The target was an S1 motif domain-containing protein from the flowering plant group Mesangiospermae, possibly represented here by only one domain.

Target sequence: MVTPGDVLGKATEVKAGKGAYVAKHNGFVYASLTGLLRTLSPPSDSSDQRPTVEVTGHKAHGVVPELGSVVIARVTKVMARMASADIMCVGPKSVKEKFTGIIRQQDVRATEIDKVDMHLSFRPGDIVRALVSFDKLSLGDARAYFLSTAQNELGVLSAESTAGGTMIPISWTEMQCPLTGQIEQRKVAKVGS

The site lay across several strands and their neighbouring loops, and the design facing it was a helical minibinder of 92 residues.

Starting design: GLSVEEAVSMLIEGIKKGDDELIDKAFDSLIEVSDEFKDFWKEGNEKELVDFLSSYAEDNSELRDLALALLVFFPFLSSSSELVSLVEKLRN

Predicted starting complex, target first:
Amino acid sequence: MVTPGDVLGKATEVKAGKGAYVAKHNGFVYASLTGLLRTLSPPSDSSDQRPTVEVTGHKAHGVVPELGSVVIARVTKVMARMASADIMCVGPKSVKEKFTGIIRQQDVRATEIDKVDMHLSFRPGDIVRALVSFDKLSLGDARAYFLSTAQNELGVLSAESTAGGTMIPISWTEMQCPLTGQIEQRKVAKVGS
Amino acid sequence: GLSVEEAVSMLIEGIKKGDDELIDKAFDSLIEVSDEFKDFWKEGNEKELVDFLSSYAEDNSELRDLALALLVFFPFLSSSSELVSLVEKLRN
């Protein structure tokens, strides 16, 4: 697995195929996609005997979260300084393999980030809309991505109350169980437009 | 504050007990002494934690999230092939 900006070789030694590009300023070949690196042998009768490096998208694995994509994820664990989630959708398309989203405390909202309480923002089982963060996790092989809810339209879309009812957003920070009237705090995705 | 050894022991105890408050305290303590934790790891003293997580991991998907949290808060741990392998092994 390689990610955009990974060095794949020197342009004097390899050709850039799909998902790769040559940087004119230094002559290195870089990945332009996240994906699987493969090397293709040149035709035996070619005058250019440099192998071609390609980064193939996740065709065999389905859609993959990309930087700046909006995702839908289900929260799996909430800790004091982060929450983890299973990414279910990238845009309108369901994923076919497991990708983990990590929502750090500083990525929950745009302001007063040191005052965020993770346990009052998310609960396990919550369905959240989030943005794949520019801050790439250094563990591409772990298939984990930093997510942000630091925009008003991002945050909890759906949650179950402690009584088991599906809650309705009543403000930017609160959801209410329609069965019991119980109010729970969440980082709620924008109510209306 | 806690030493690195004490915080690692606290983390292990919290995981064994399923005590989320103790786990969070252990992470806070390790974050506070992150430079010492980095030195602790470079000296090869990490084996107890890695062996514990590896032995506990076969039936506990929650340990994957904890291993990821370790890598999130302590990026220098990504050089540990054992810890990275553990995270991959626990992926379902």
């Amino acid at each position: 697995m390689v990610t955009p900006g990974d060095v794949l070789g020197k342009a004097t030694e390899v050709k850039a195929g799909k998902g790769a590009y040559v940087a004119k300023h230094n002559g290195f070949v870089y990945a332009s996609l996240t994906g699987l690196l493969r090397t293709l042998s040149p035709p035996s009768d070619s005058s250019d005997q440099r192998p071609t490096v390609e980064v193939t998208g996740h065709k065999a694995h389905g859609v993959v979260p990309e930087l700046g994509s909006v995702v839908i994820a289900r929260v799996t664990k909430v800790m004091a300084r982060m929450a983890s989630a299973d990414i279910m959708c990238v845009g309108p398309k369901s994923v076919k393999e497991k990708f983990t989203g990590i929502i750090r405390q500083q990525d929950v909202r745009a302001t007063e980030i040191d005052k965020v309480d993770m346990h009052l923002s998310f609960r396990p089982g919550d369905i959240v809309r989030a943005l794949v963060s520019f801050d790439k996790l250094s563990l591409g092989d772990a298939r984990a991505y930093f997510l942000s809810t630091a925009q008003n339209e991002l945050g909890v879309l759906s949650a179950e109350s402690t009584a088991g009812g599906t809650m309705i957003p009543i403000s930017w920070t609160e959801m209410q169980c329609p069965l019991t009237g119980q109010i729970e705090q969440r980082k709620v995705a924008k109510v209306g437009s | 504050g806690l030493s690195v050894e004490e915080a690692v022991s606290m983390l292990i105890e919290g995981i064994k007990k399923g005590d989320d408050e103790l786990i969070d305290k252990a992470f806070d303590s390790l974050i506070e002494v992150s430079d010492e934790f980095k030195d602790f790891w470079k000296e090869g003293n990490e084996k107890e934690l890695v062996d514990f997580l590896s032995s506990y991991a076969e039936d506990n998907s929650e340990l994957r999230d904890l291993a990821l949290a370790l890598l999130v808060f302590f990026p220098f741990l990504s050089s540990s092939s054992e810890l990275v392998s553990l995270v991959e092994k626990l992926r379902n």

The target's strands presented K77, M79, M82, S84, T100 and F146, flanked by loops carrying A80, R81, K98 and the stretch from L139 to R143. In the starting model, binder helix 2 met the target between K77 and R81, helix 5 lay against the strands, and helix 7 reached the loop around D141. All structures and binding outcomes described here came from computation, and none was measured. Each variant was made from the best design so far, called the working design, and compared with it.

## Variant 1: I31A/L68A/N92Q

I31A/L68A/N92Q underperformed the starting design in silico by a wide margin. Binder I31 had rested against target R81 and binder L68 against target T100, while binder N92 had touched target K98 and made a backbone hydrogen bond to it. The variant could not be placed reliably on the target. The alanines probably removed useful packing, but no single edit could be blamed.

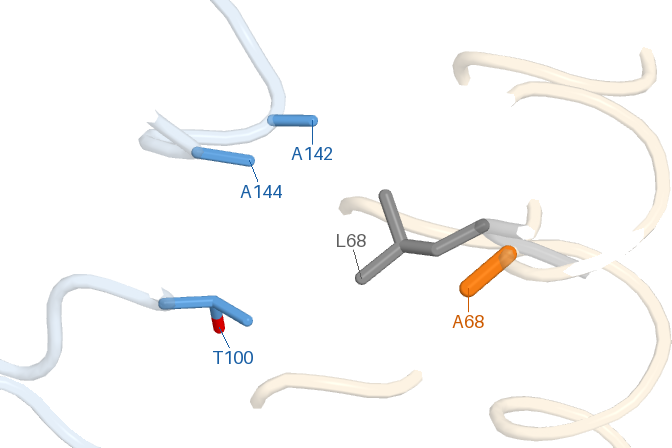
L68A laid onto the earlier design's pose near target T100, A142 and A144, with the old side chain in gray, the new one in orange and target residues in blue. Only one of the repeated predictions is pictured each time, with dashes for its possible hydrogen bonds; the text goes by what most predictions agree on, which may be fewer bonds.

## Variant 2: L68V

L68V gave a poorer predicted binder, with no dependable pose. Valine is hydrophobic like leucine, but it is shorter and less favorable in a helix, so it may have fallen short of target T100 or unsettled binder helix 5.

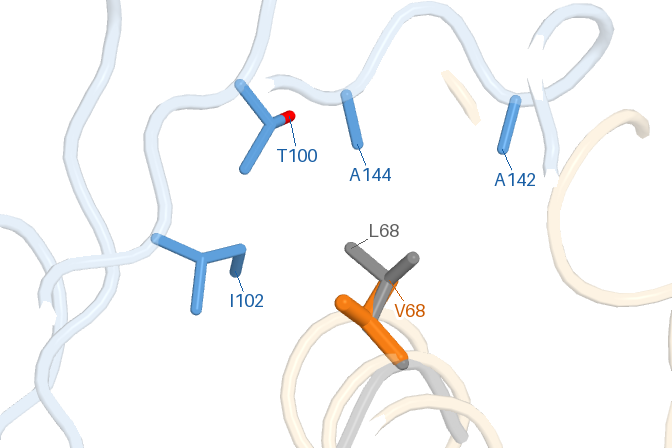
L68V laid onto the earlier design's pose, with target T100, I102, A142 and A144.

## Variant 3: F27L

F27L performed about the same as the working design in silico and was not kept. Binder F27, in helix 2, had leaned on target M79, whereas leucine made no consistent target contact. Binder L66 also lost its packing against target K77 and M79. The contacts did not explain why these losses cost so little.

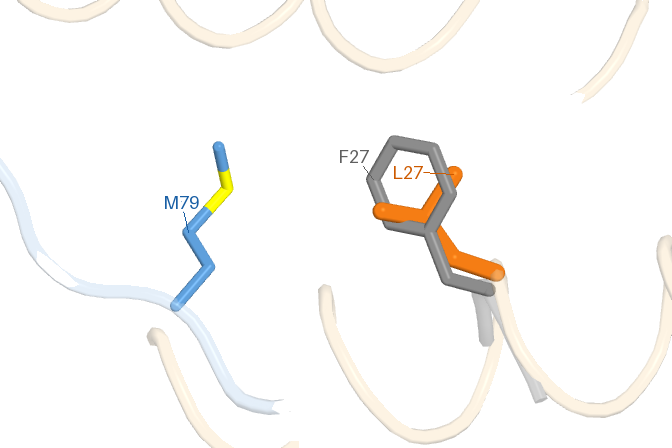
F27L beside target M79.

## Variant 4: R64K/L68A/L71F

R64K/L68A/L71F was a far poorer predicted binder. In helix 5, binder R64 had hydrogen-bonded to target T100, binder L68 had covered the same threonine, and binder L71 had met target L139. No convincing complex emerged afterwards. The result fitted a need for leucine at position 68, although the other edits could also have contributed.

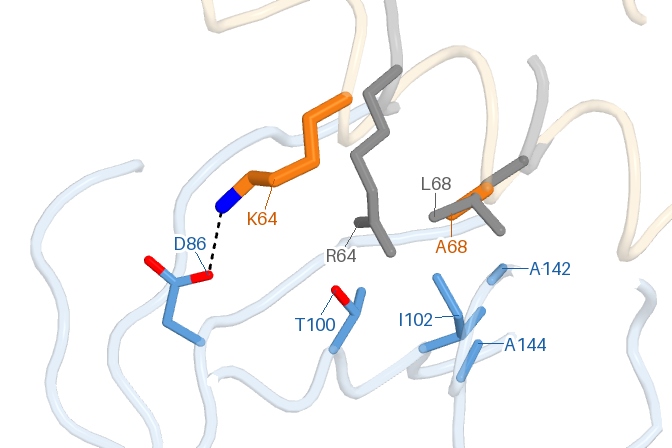
R64K and L68A among target D86, T100, I102, A142 and A144.

## Variant 5: L66K

With L66K, the design underperformed heavily in silico. Binder L66, in helix 5, had nestled against target K77 and M79, and the lysine variant had no trustworthy pose. A positive charge was probably ill suited to a spot between another lysine and a nonpolar methionine.

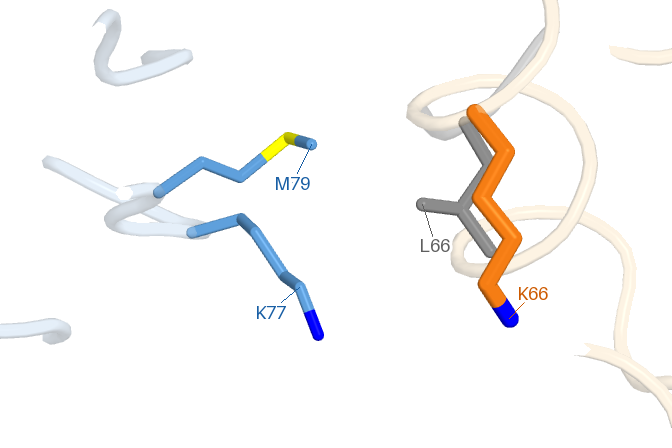
L66K next to target K77 and M79.

## Variant 6: F27M

F27M produced a poorer predicted binder. The binder's aromatic ring against target M79 gave way to a flexible chain, and the binding pose became uncertain. Because leucine had been tolerated here, losing the ring was not a sufficient explanation. Methionine's flexibility may have given helix 2 less support.

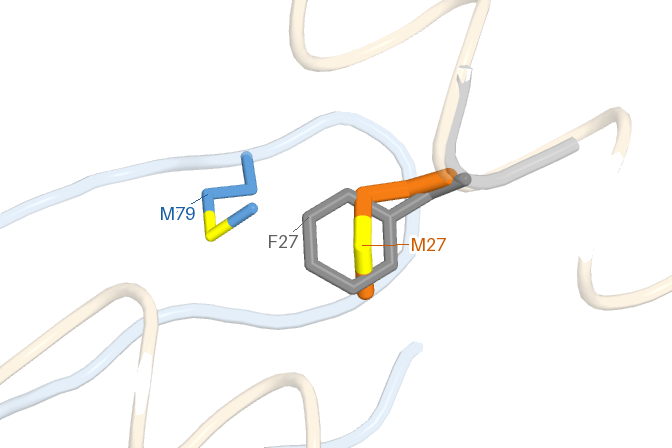
F27M beside target M79.

## Variant 7: I23V/R64K/F73G

I23V/R64K/F73G greatly underperformed in silico. Binder I23 had only grazed target M79, binder R64 had hydrogen-bonded to target T100, and binder F73 had lain against target R81 and M82. The variant found no reliable placement. Glycine removes the whole side chain and tends to loosen helices, making F73G a plausible but unproven cause.

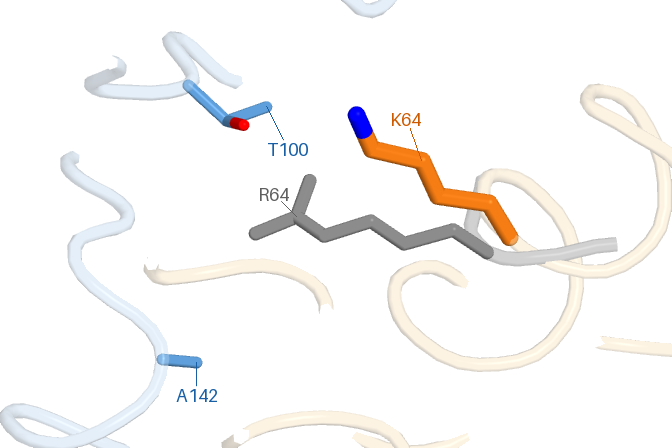
R64K laid onto the earlier design's pose, near target T100 and A142.

## Variant 8: E88V

E88V made the design a poorer predicted binder. From helix 7, binder E88 had touched target D141 and hydrogen-bonded to the backbone of target A142. A valine side chain cannot make that bond, which may be why the model no longer settled on a pose.

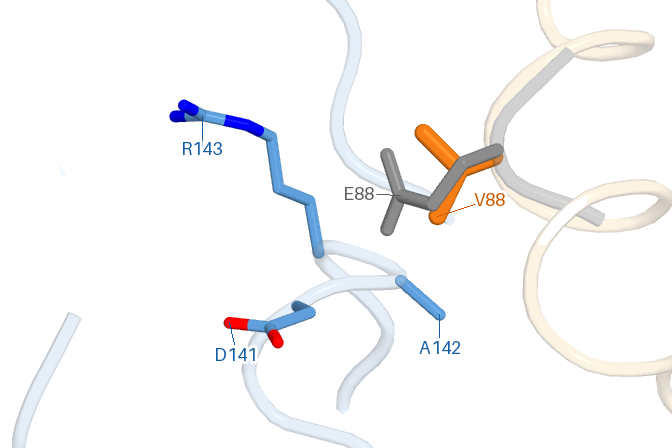
E88V laid onto the earlier design's pose, with target D141, A142 and R143.

## Variant 9: L83F

L83F outperformed the starting design in silico by a large margin and became the working design. Neither leucine nor phenylalanine at this helix 7 position kept a steady contact with the target. Elsewhere, binder L68 gained packing against target A144, and binder V72 against target M82. The benefit therefore seemed indirect: the larger ring may have adjusted the binder's own packing and seated helix 5 better on the strands.

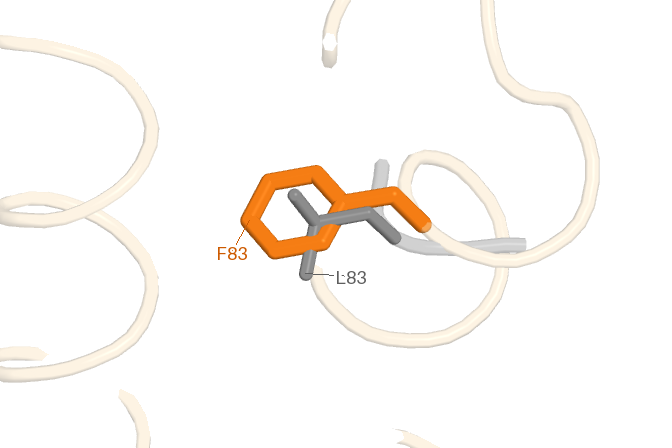
L83F, with no target residue close enough to be drawn.

## Variant 10: L71A

L71A was neither a better nor a poorer predicted binder, and it was set aside. Alanine in helix 5 still touched target L139, as leucine had, and binder F83 now reached that residue too. However, binder E62 lost its salt bridge and packing with target K77, and binder D65 stopped packing against target S84. These changes may have cancelled out.

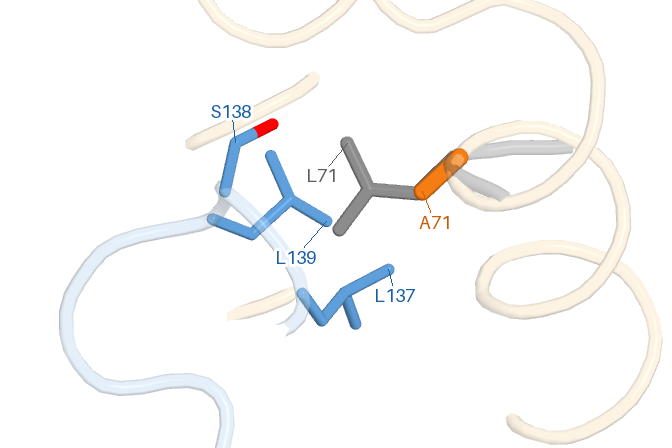
L71A near target L137, S138 and L139.

## Variant 11: D28T/E62D/D65K

D28T/E62D/D65K yielded a much poorer predicted binder, without a credible pose. Binder D28 and E62 had formed salt bridges with target R81 and K77, respectively. Binder D65 had hydrogen-bonded to target T76 and S84 and lain against target K77 and S84. Together the edits removed or shortened acidic side chains and added a lysine, which probably clashed with this basic patch.

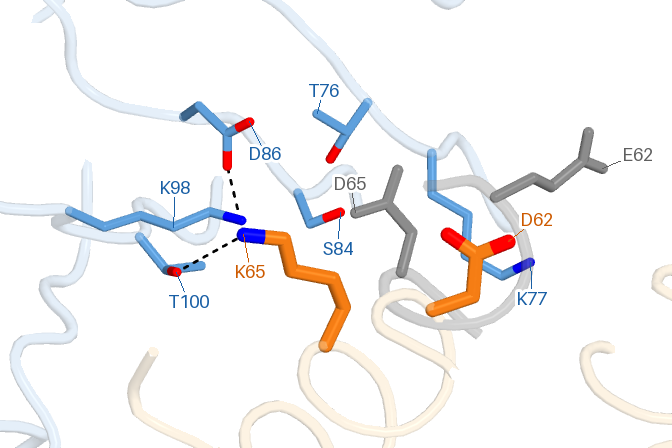
D65K and E62D among target T76, K77, S84, D86, K98 and T100.

## Variant 12: S61P/D65V/S78R

S61P/D65V/S78R outperformed the working design in silico and was carried forward with L83F. Binder S61 had only brushed target K98, and proline held no steady contact. Binder V65 gave up the aspartate's hydrogen bonds but still sat against target K77 and S84, so an acid was apparently dispensable there. In helix 6, binder S78 had touched target S138 and L139, whereas arginine reached L139 and F146.

Binder L68, V72 and V84 also gained contacts with target I102, R104 and D141, respectively, while binder D24 lost one with target M79. Broader packing may have explained the gain, but no edit could be credited alone.

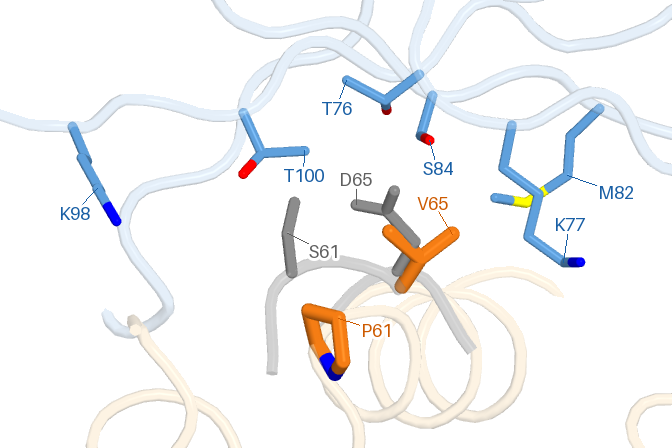
D65V and S61P with target T76, K77, M82, S84, K98 and T100.

## Variant 13: R64K

On its own, R64K underperformed in silico. Binder R64 now hydrogen-bonded both to target T100 and to the backbone of target A142 and R143, and lysine kept only the T100 bond. Binder R78, V84 and V87 also lost their respective contacts with target L139, D141 and A142. Arginine's broad guanidinium group probably bridged strand and loop in a way that lysine's single amine could not.

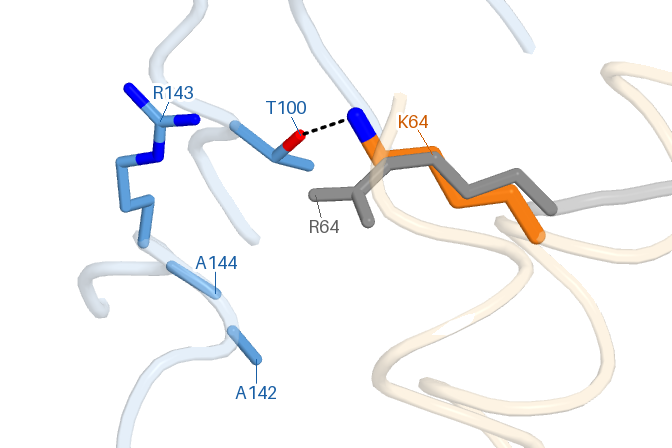
R64K beside target T100, A142, R143 and A144.

## Variant 14: F73V

F73V was a far poorer predicted binder than the working design. Binder F73 had spanned target R81 and M82, but valine reached only R81. Packing also disappeared between binder L68, R78 and V84 and target T100, L139 and D141, respectively. The large ring appeared to anchor helix 5, with effects across the interface.

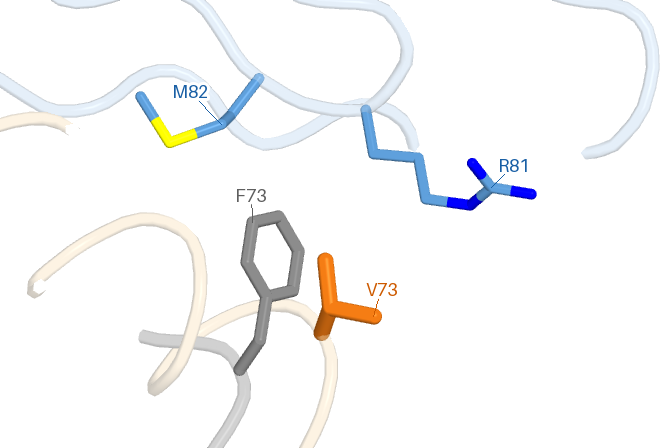
F73V against target R81 and M82.

## Variant 15: A69L/E88F/R91D

A69L/E88F/R91D underperformed severely in silico and could not be positioned with confidence. Binder A69 had fitted against target M79 and M82, where leucine may have been too bulky. Binder E88 had by now formed a salt bridge with target R143, which phenylalanine could not replace. R91D removed a binder positive charge near that same arginine, but any relief was hidden in the combined result.

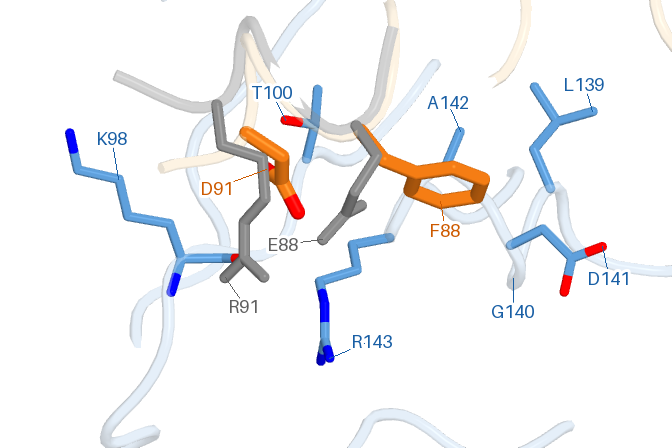
E88F and R91D laid onto the earlier design's pose, near target K98, T100 and L139 through R143.

## Variant 16: L71A

L71A, tried again with S61P/D65V/S78R in place, gave a better predicted binder and was kept. Alanine retained the contact with target L139, which binder V87 now also reached. Binder E88 gained packing against target D141 and a hydrogen bond to its backbone, while binder V84 lost touch with it. The smaller side chain may have let helix 7 settle differently against the loop. The same edit had been neutral earlier, when it came with lost contacts at target K77 and S84, so its value seemed to depend on the surrounding sequence.

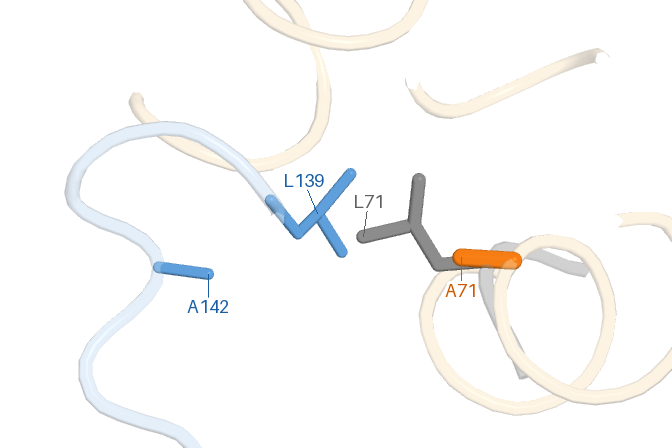
L71A near target L139 and A142.

## The final design

The best design was variant 16, which carried S61P/D65V/L71A/S78R/L83F. It was a far better predicted binder than the starting design, and its interface was modelled with confidence.

Final design: GLSVEEAVSMLIEGIKKGDDELIDKAFDSLIEVSDEFKDFWKEGNEKELVDFLSSYAEDNPELRVLALALAVFFPFLRSSSEFVSLVEKLRN

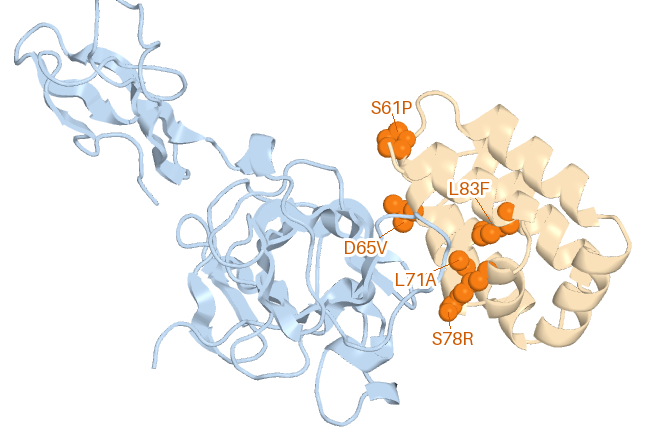
The whole final complex, with the target in pale blue, the binder in pale orange and side chains that differ from the start as orange spheres.

## What the target wanted from a binder

The predictions favored a nonpolar face on binder helix 5: L66 against target M79, L68 over target T100, I102 and A144, and the large F73 across target R81 and M82. Binder A69 and V72 completed that face, though neither was tested alone. Valine was accepted at binder position 65, and alanine helped at 71 in the final background. Away from direct contact, phenylalanine was strongly favored at 83.

Around this core, the models preferred arginine at binder position 64 to link target T100 with the loop backbone, and glutamate at 88 to hydrogen-bond to that loop. Binder D20, E62 and D28 remained paired with target K77 and R81, although their separate contributions were unknown. The predictions argued against lysine at binder positions 64 or 66, smaller side chains at 68 or 73, methionine at 27, and nonpolar replacements at 88.